Shaping a minibinder against a PIN family toxin

The target is the PIN family toxin component of a toxin-antitoxin system from an Anaerolineae bacterium, or possibly one domain of it: MPTAVIDLTEMVRMAMQGPKRSLLFKAWESRAFVWITSEKIVAEFIEVAHRPKLQRMIRPLVLDAVVEAIRINSRFVTPAAKFPPCRDPKDNIIIATAVAAQSDFIVTSDNDMLDDEALSLALSEYHIRAILPSEFLDLL

The starting binder has 65 residues: SKRKLQDGVRETKRQIDSFPVSPKDYDALMSLKRKAEDAIDNDSPAAFNALEEFAVAFIRWLRNN

Modelled complex:
Amino acid sequence: MPTAVIDLTEMVRMAMQGPKRSLLFKAWESRAFVWITSEKIVAEFIEVAHRPKLQRMIRPLVLDAVVEAIRINSRFVTPAAKFPPCRDPKDNIIIATAVAAQSDFIVTSDNDMLDDEALSLALSEYHIRAILPSEFLDLL
Amino acid sequence: SKRKLQDGVRETKRQIDSFPVSPKDYDALMSLKRKAEDAIDNDSPAAFNALEEFAVAFIRWLRNN
Repeated sequence: MPTAVIDLTEMVRMAMQGPKRSLLFKAWESRAFVWITSEKIVAEFIEVAHRPKLQRMIRPLVLDAVVEAIRINSRFVTPAAKFPPCRDPKDNIIIATAVAAQSDFIVTSDNDMLDDEALSLALSEYHIRAILPSEFLDLL
Repeated sequence: SKRKLQDGVRETKRQIDSFPVSPKDYDALMSLKRKAEDAIDNDSPAAFNALEEFAVAFIRWLRNN
């Protein structure tokens, strides 16, 4: 069963779409992959989801349901202290979590993770692949 | 389905229009909207990914603005 860390933009998209419309959430709910995360990722997700513009886009009951599902059904790890850094430091928590868990994938649409050759090579040494959500869903 | 992809484009556009998006950012988002529409209208195998790119660009705008 593949293991994956999901980036914050994709988590926000899940909350905006809701559990019934999000393909990634439905795949997880059907147990097609193991969602790996950390308390730091979940805390940042909650903080971002409460920003004024995002509160307009995310129904509060949906956010609560998504957060509860993550806390109950995902695998939590403590992020690694040593990891290859991302060009955008806001994504370092994603990489550090994936390194700590030795996850198979980081699911992201972020070109700083997908198109950075040096980062991709460093992640491949950990057997971690940054992958688009659509490509990840096709593998399942 | 083609209808669901078109609905996704329309919904994302409607959401964008509810915010005070700068002319520069609006033009960038509308360029991605047109790319998605073209892919959907032509039944391109890239249609789903083009819609995803449009939706993600808007979410990034929300996070950064």

The site on the target combines nonpolar side chains (Leu8, Val12, Met16, Val48, Leu54, Met57) with basic ones (Arg13, Arg51, Lys53, Arg56) and the polar Thr9, Ser109, Asp110 and Ser134. The binder meets it with its third helix, the end of its first, and nearby loops. Every structure and outcome here is computed, and no affinity is measured. Each candidate adds mutations to the reference, the best binder so far.

Suppose Pro20→Asp and Ala55→Ile are introduced into the starting binder. What happens to its binding? It is predicted to improve, and this candidate becomes the reference. Position 20 makes no lasting contact before or after, while Ile55 just reaches the target's Arg13, which alanine does not. The binder's Arg60 also meets the target's Asp110. These small changes do not tell us which mutation helps.

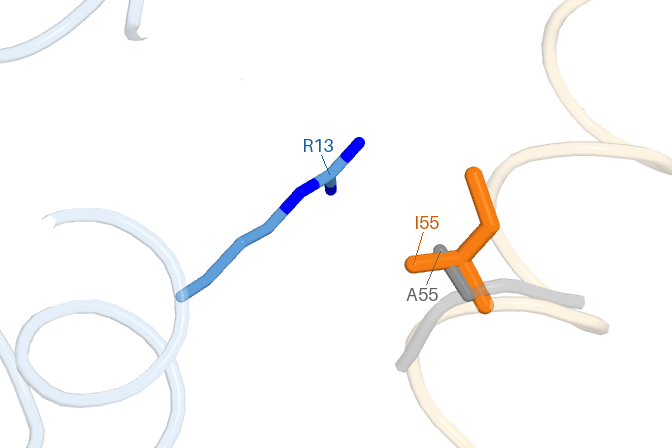
Ala55→Ile beside Arg13, with the old side chain gray, the new one orange and target residues blue, as in every close-up. These views use one predicted model apiece and draw its polar contacts as dashes; only those that persist from model to model count as bonds in the text.

Do Phe19→Gln and Leu62→Ser make a better or a worse binder? A far worse one, by prediction. In the reference, Phe19 lies against the target's Lys53, Arg56 and Met57, and Leu62 against its Met16, Leu54 and Met57. The candidate cannot be placed reliably, plausibly because polar side chains replace both of these nonpolar ones.

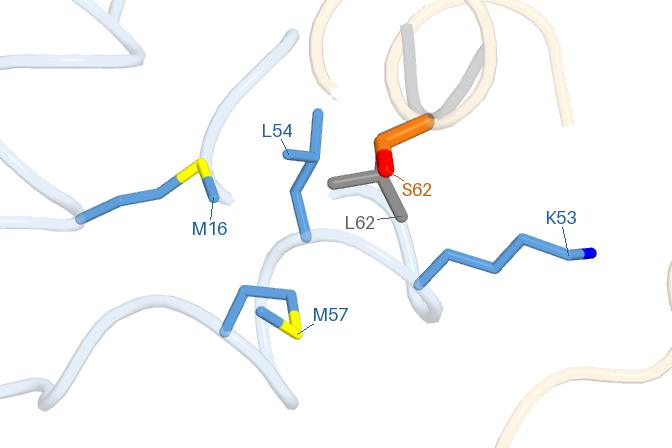
Leu62→Ser overlaid on the reference pose, with the target's Met16, Lys53, Leu54 and Met57.

Judge the candidate with Asn49→Gln and Leu62→Trp: does binding drop? Yes, predicted binding drops steeply, and the pose becomes uncertain. Asn49 only grazes the target's Ser134, so suspicion falls on position 62. Tryptophan is hydrophobic but may be too bulky for the leucine's space.

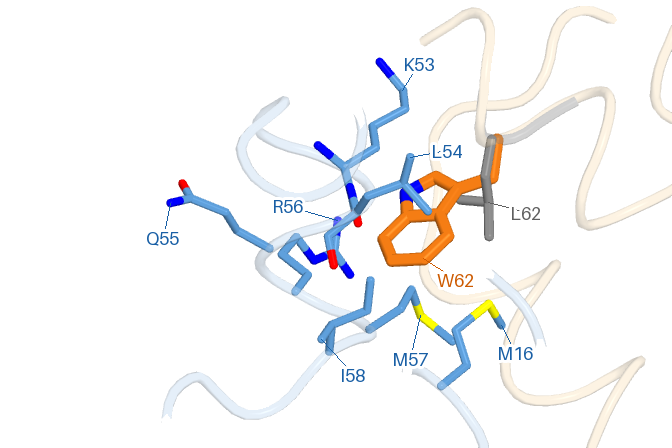
Leu62→Trp overlaid on the reference pose, with the target's Met16 and Lys53 through Ile58.

Are Phe19→Met and Asn65→Lys bad news for binding? Yes, the prediction is weaker. Met19 keeps the target's Lys53 and Arg56 but loses its Met57. Lys65 gives up a backbone hydrogen bond to the target's Lys53 and sets a positive charge beside it. Either change could be costly.

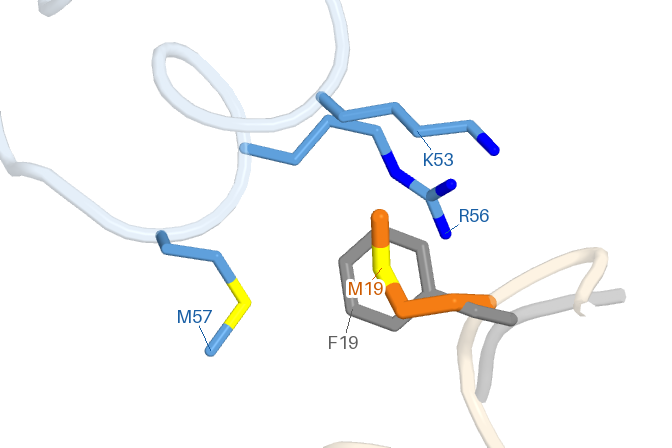
Phe19→Met with the target's Lys53, Arg56 and Met57.

How does a candidate with Lys24→Ala and Arg63→Met fare against the reference? It fares better in the prediction and takes over as reference. Position 24 stays clear of the target. Met63 loses the arginine's hydrogen bond to the target's Thr9, keeps the backbone bond to its Arg51, and nestles among its Leu8, Thr9, Val12 and Val48. A flexible, uncharged chain probably suits this greasy hollow, though the mutations are not tested separately.

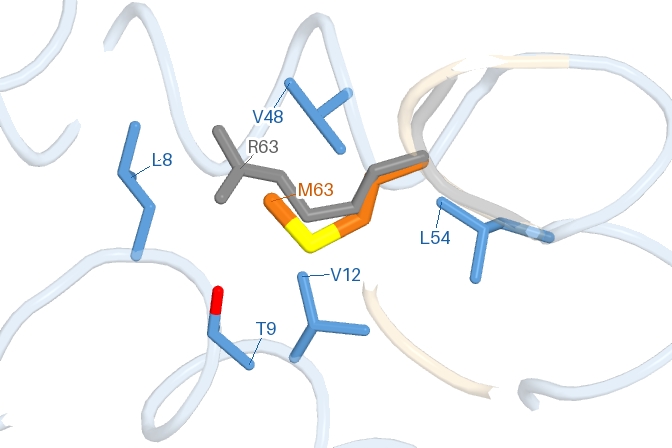
Arg63→Met among the target's Leu8, Thr9, Val12, Val48 and Leu54.

Suppose we introduce Ile59→Ala and Leu62→Tyr. What follows? Binding is expected to weaken greatly, and no dependable pose emerges. Ile59 covers the target's Thr9, Val12, Arg13 and Met16, a span alanine is too short to match. Tyrosine, meanwhile, brings a large ring and a hydroxyl to the leucine's nonpolar seat.

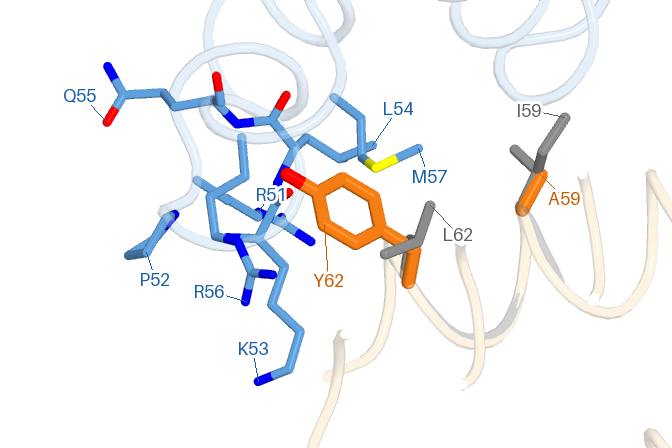
Leu62→Tyr and Ile59→Ala overlaid on the reference pose, with the target's Arg51 through Met57.

Would you expect a better or a worse binder from Ser18→Thr and Leu62→Arg? The model gives a much worse one. Thr18 preserves the serine's hydrogen bonds to the target's Arg56. Arg62 still reaches the target's Met16, Lys53 and Leu54, but it loses Met57, as does the binder's Phe58. A charge in this nonpolar patch is the likelier culprit.

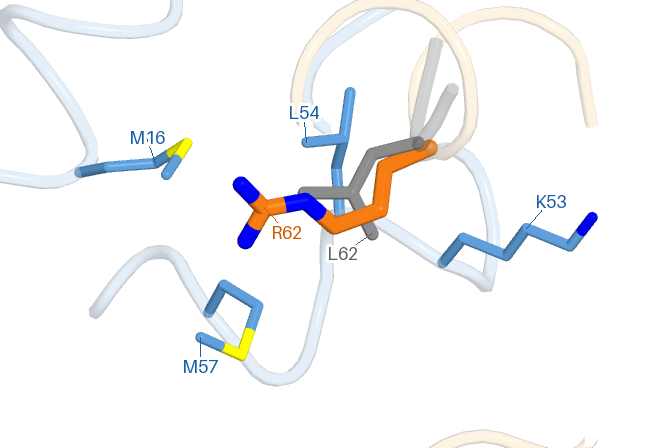
Leu62→Arg with the target's Met16, Lys53, Leu54 and Met57.

Now judge Phe48→Asn with Glu52→Gln: does binding fall? No, it is predicted to hold steady, and the reference stays. Asn48 lets go of the target's Ser134, and Gln52 exchanges a salt bridge with its Arg13 for a hydrogen bond. Neither the ring nor the negative charge appears essential here.

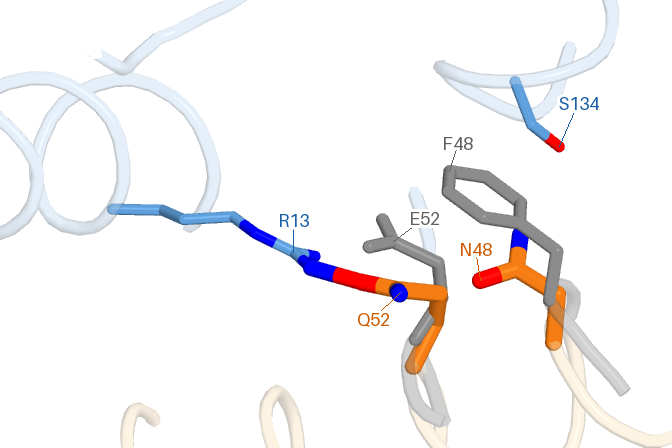
Glu52→Gln and Phe48→Asn with the target's Arg13 and Ser134.

Is the pairing of Ile55→Gln and Trp61→Gly bad news? Yes, very bad news for predicted binding. Gln55 turns a faint contact with the target's Arg13 into a hydrogen bond, but Gly61 loses the tryptophan's hold on its Lys53. The binder's Leu62 also slips off the target's Met16 and Met57. Glycine may loosen the helix as well as removing the ring.

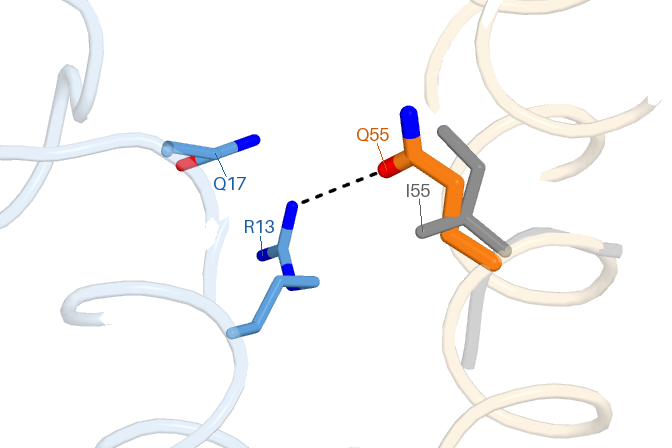
Ile55→Gln with the target's Arg13 and Gln17.

How do Phe19→Trp and Arg60→Thr fare? Worse, according to the prediction. Trp19 touches the same target residues as phenylalanine, while Thr60 loses light contacts with the target's Thr9 and Asp110. Hydrogen bonds from the binder's Asn49 and Asn65 also disappear. The contacts do not single out a cause.

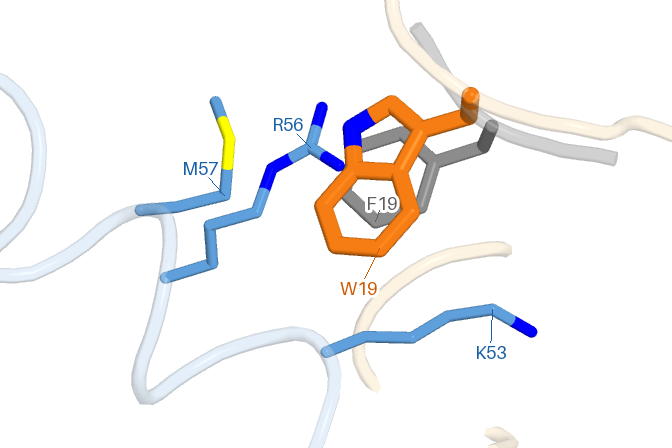
Phe19→Trp with the target's Lys53, Arg56 and Met57.

Suppose Ser18→Gly and Asn64→Gln go in. What happens to binding? It is computed to improve, making this the reference. Gly18 loses the side-chain hydrogen bond to the target's Arg56 but keeps the backbone one. Position 64 shifts from brushing the target's Lys90 to brushing its Arg51 and Lys53. The binder's Trp61 replaces Asn65 in a backbone bond to that Lys53, and Asn65 settles against Arg51. The helix end may sit better, though the contacts give no clear explanation.

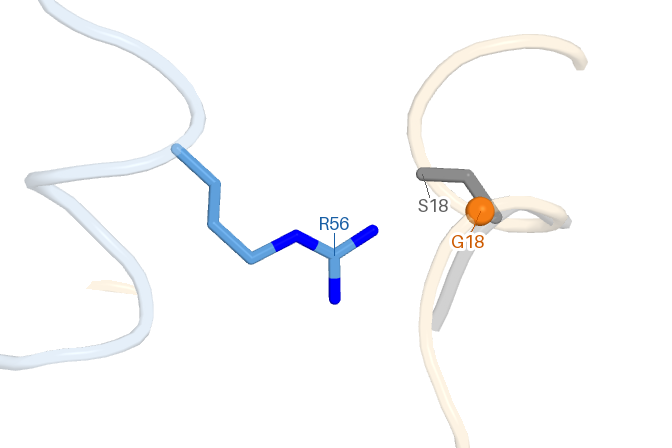
Ser18→Gly beside the target's Arg56.

Do Val56→Ser and Leu62→Arg yield a better or a worse binder? Far worse, the prediction says. Ser56 trades contact with the target's Ser109 for a hydrogen bond to its Glu10. Arg62 again misses the target's Met57, and the binder's Gly18 and Phe19 pull away from the target's Arg56. Two large losses with different partners point toward the arginine.

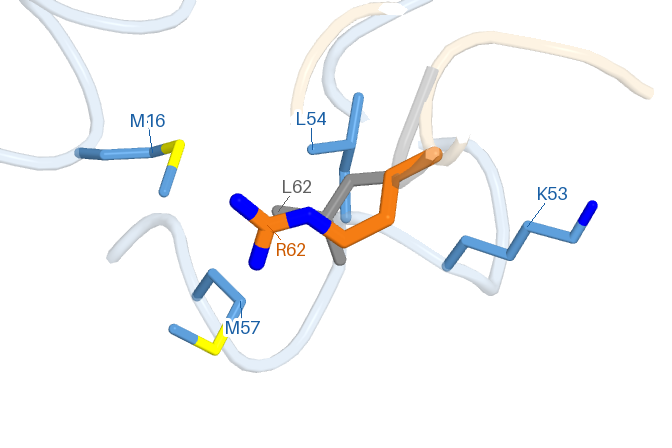
Leu62→Arg beside the target's Met16, Lys53, Leu54 and Met57.

Judge Glu52→Met together with Val56→Ala: does binding drop? Yes, modelled binding drops. Met52 abandons the salt bridge to the target's Arg13 and rests on its Pro133, while Ala56 keeps only a faint touch on its Ser109 and Thr9. Unlike glutamine, methionine offers the arginine no good hydrogen bond, but the lost valine could matter equally.

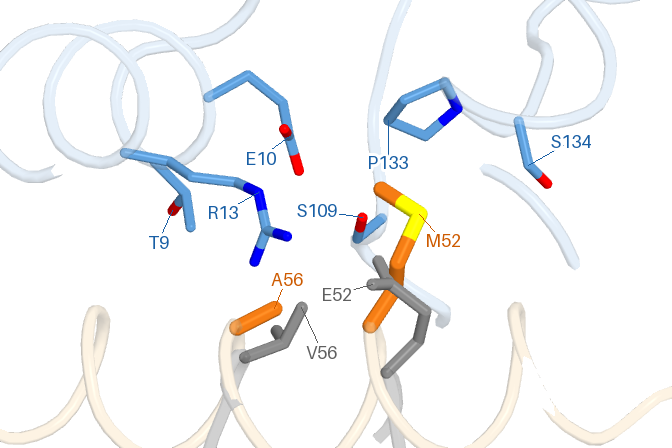
Val56→Ala and Glu52→Met with the target's Thr9, Glu10, Arg13, Ser109, Pro133 and Ser134.

Are Gln15→Tyr and Leu62→Asp bad news for this binder? Yes, predicted binding falls sharply, with no trustworthy pose. Gln15 and Leu62 both touch the target's Met57 in the reference. Burying aspartate there would probably be expensive, even with the target's Lys53 nearby, and the tyrosine's share is unknown.

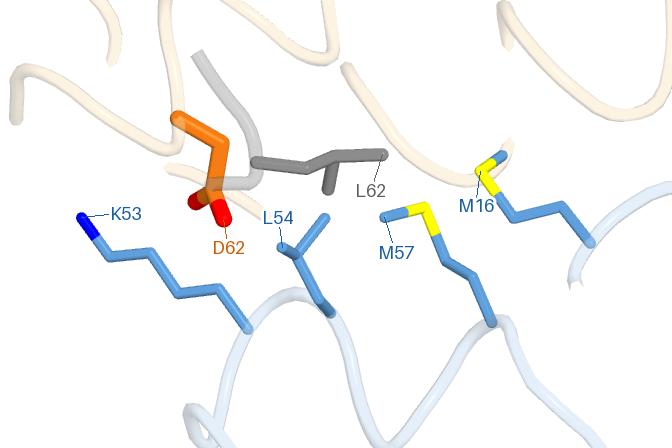
Leu62→Asp with the target's Met16, Lys53, Leu54 and Met57.

How does the candidate carrying Glu52→His and Met63→His compare? It fares far worse in the model, and its placement is doubtful. Histidine lacks the negative charge that pairs Glu52 with the target's Arg13. At position 63, its stiff polar ring may fit poorly in the hollow that methionine fills.

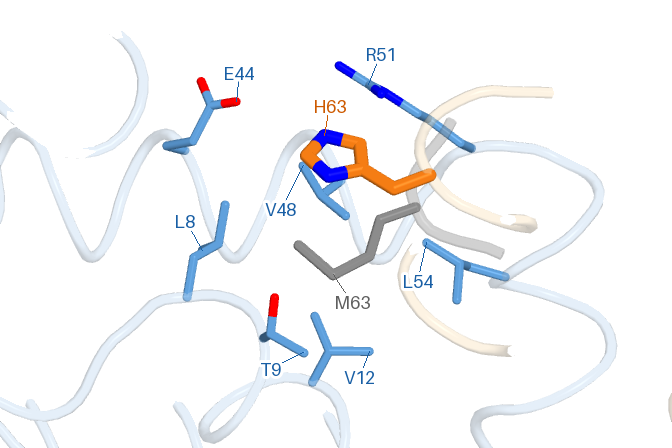
Met63→His with the target's Leu8, Thr9, Val12, Glu44, Val48, Arg51 and Leu54.

Suppose we make Ile59→Tyr and Trp61→Glu. What becomes of binding? It is predicted to weaken severely. Tyr59 loses the target's Val12, and Glu61 hardly reaches its Lys53 despite the opposite charge. The binder's Leu62 and Met63 lose contacts too, suggesting that the helix no longer seats properly.

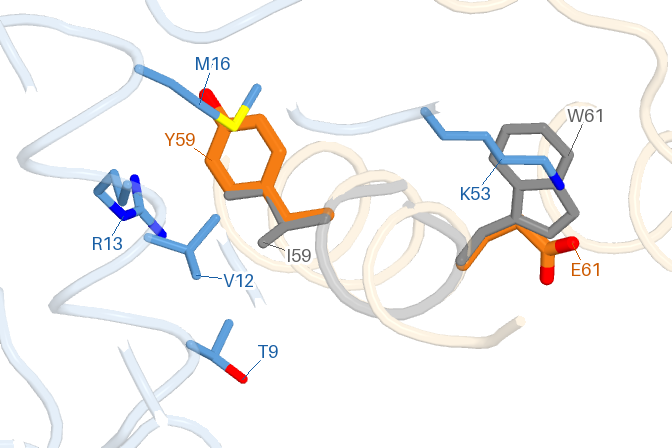
Ile59→Tyr and Trp61→Glu with the target's Thr9, Val12, Arg13, Met16 and Lys53.

Is the binder better or worse with Glu52→Gln and Met63→Tyr? Much worse, by computation. Gln52 again hydrogen bonds to the target's Arg13. Tyr63 bonds to the target's Thr9 but loses its Leu8, and the binder's Trp61 and Asn65 give up contacts nearby. Since Gln52 was tolerated in an earlier background, the rigid ring is the likelier cause.

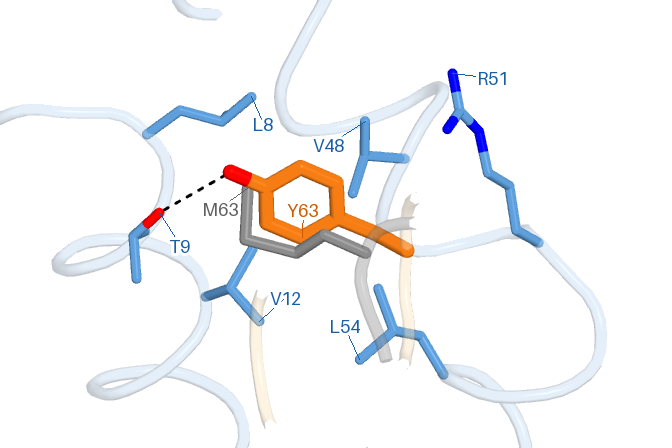
Met63→Tyr with the target's Leu8, Thr9, Val12, Val48, Arg51 and Leu54.

Judge Phe19→Leu with Glu52→Gln: does binding drop? Yes, the predicted drop is large. Gln52 makes its familiar swap of salt bridge for hydrogen bond. Leu19 keeps the target's Met57 but loses its Lys53 and Arg56, and the binder's Gly18 and Trp61 lose their backbone bonds. Leucine seems unable to span the surface that the phenyl ring covers.

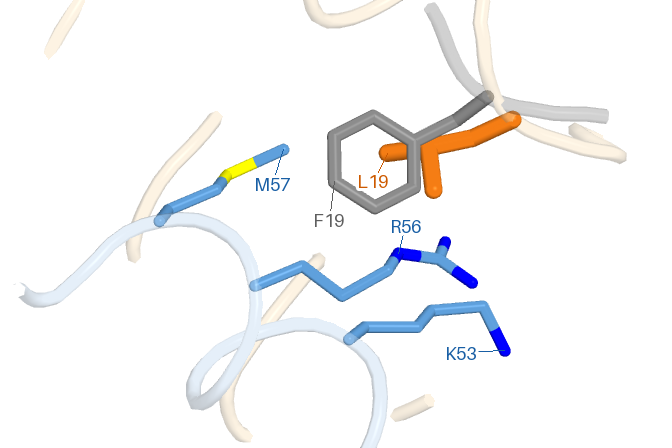
Phe19→Leu with the target's Lys53, Arg56 and Met57.

The best design overall carries Ser18→Gly, Pro20→Asp, Lys24→Ala, Ala55→Ile, Arg63→Met and Asn64→Gln. It has a confidently modelled interface and is predicted to bind far better than the start: SKRKLQDGVRETKRQIDGFDVSPADYDALMSLKRKAEDAIDNDSPAAFNALEEFIVAFIRWLMQN

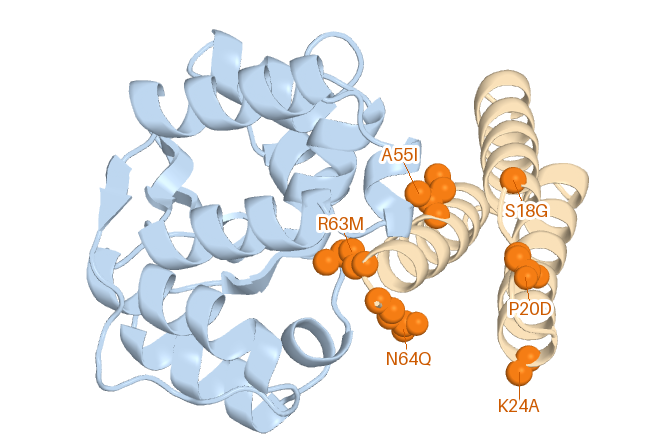
The final complex, with the target pale blue, the binder pale orange, and side chains that differ from the start as orange spheres.

What does this target want, bearing in mind that every mutation comes with a partner? The predictions favor medium-sized nonpolar side chains along the binder's third helix: Ile59 over the target's Val12 and Met16, Leu62 against its Met16, Leu54 and Met57, and Met63 in the hollow by its Leu8 and Val48. They favor the aromatic Phe19 and Trp61 against the target's Lys53, with Phe19 also spanning its Arg56 and Met57.

Around that core, the predictions favor a hydrogen bond acceptor at binder position 52 for the target's Arg13, and keeping Val56 and Arg60 by its Ser109 and Asp110. Position 18 appears to need only its backbone bond, and Phe48 looks dispensable. They argue against small, charged or aromatic replacements for Leu62, rings at 59 or 63, shrinking 59 or 61, replacing Phe19, and placing a lysine beside the target's Lys53.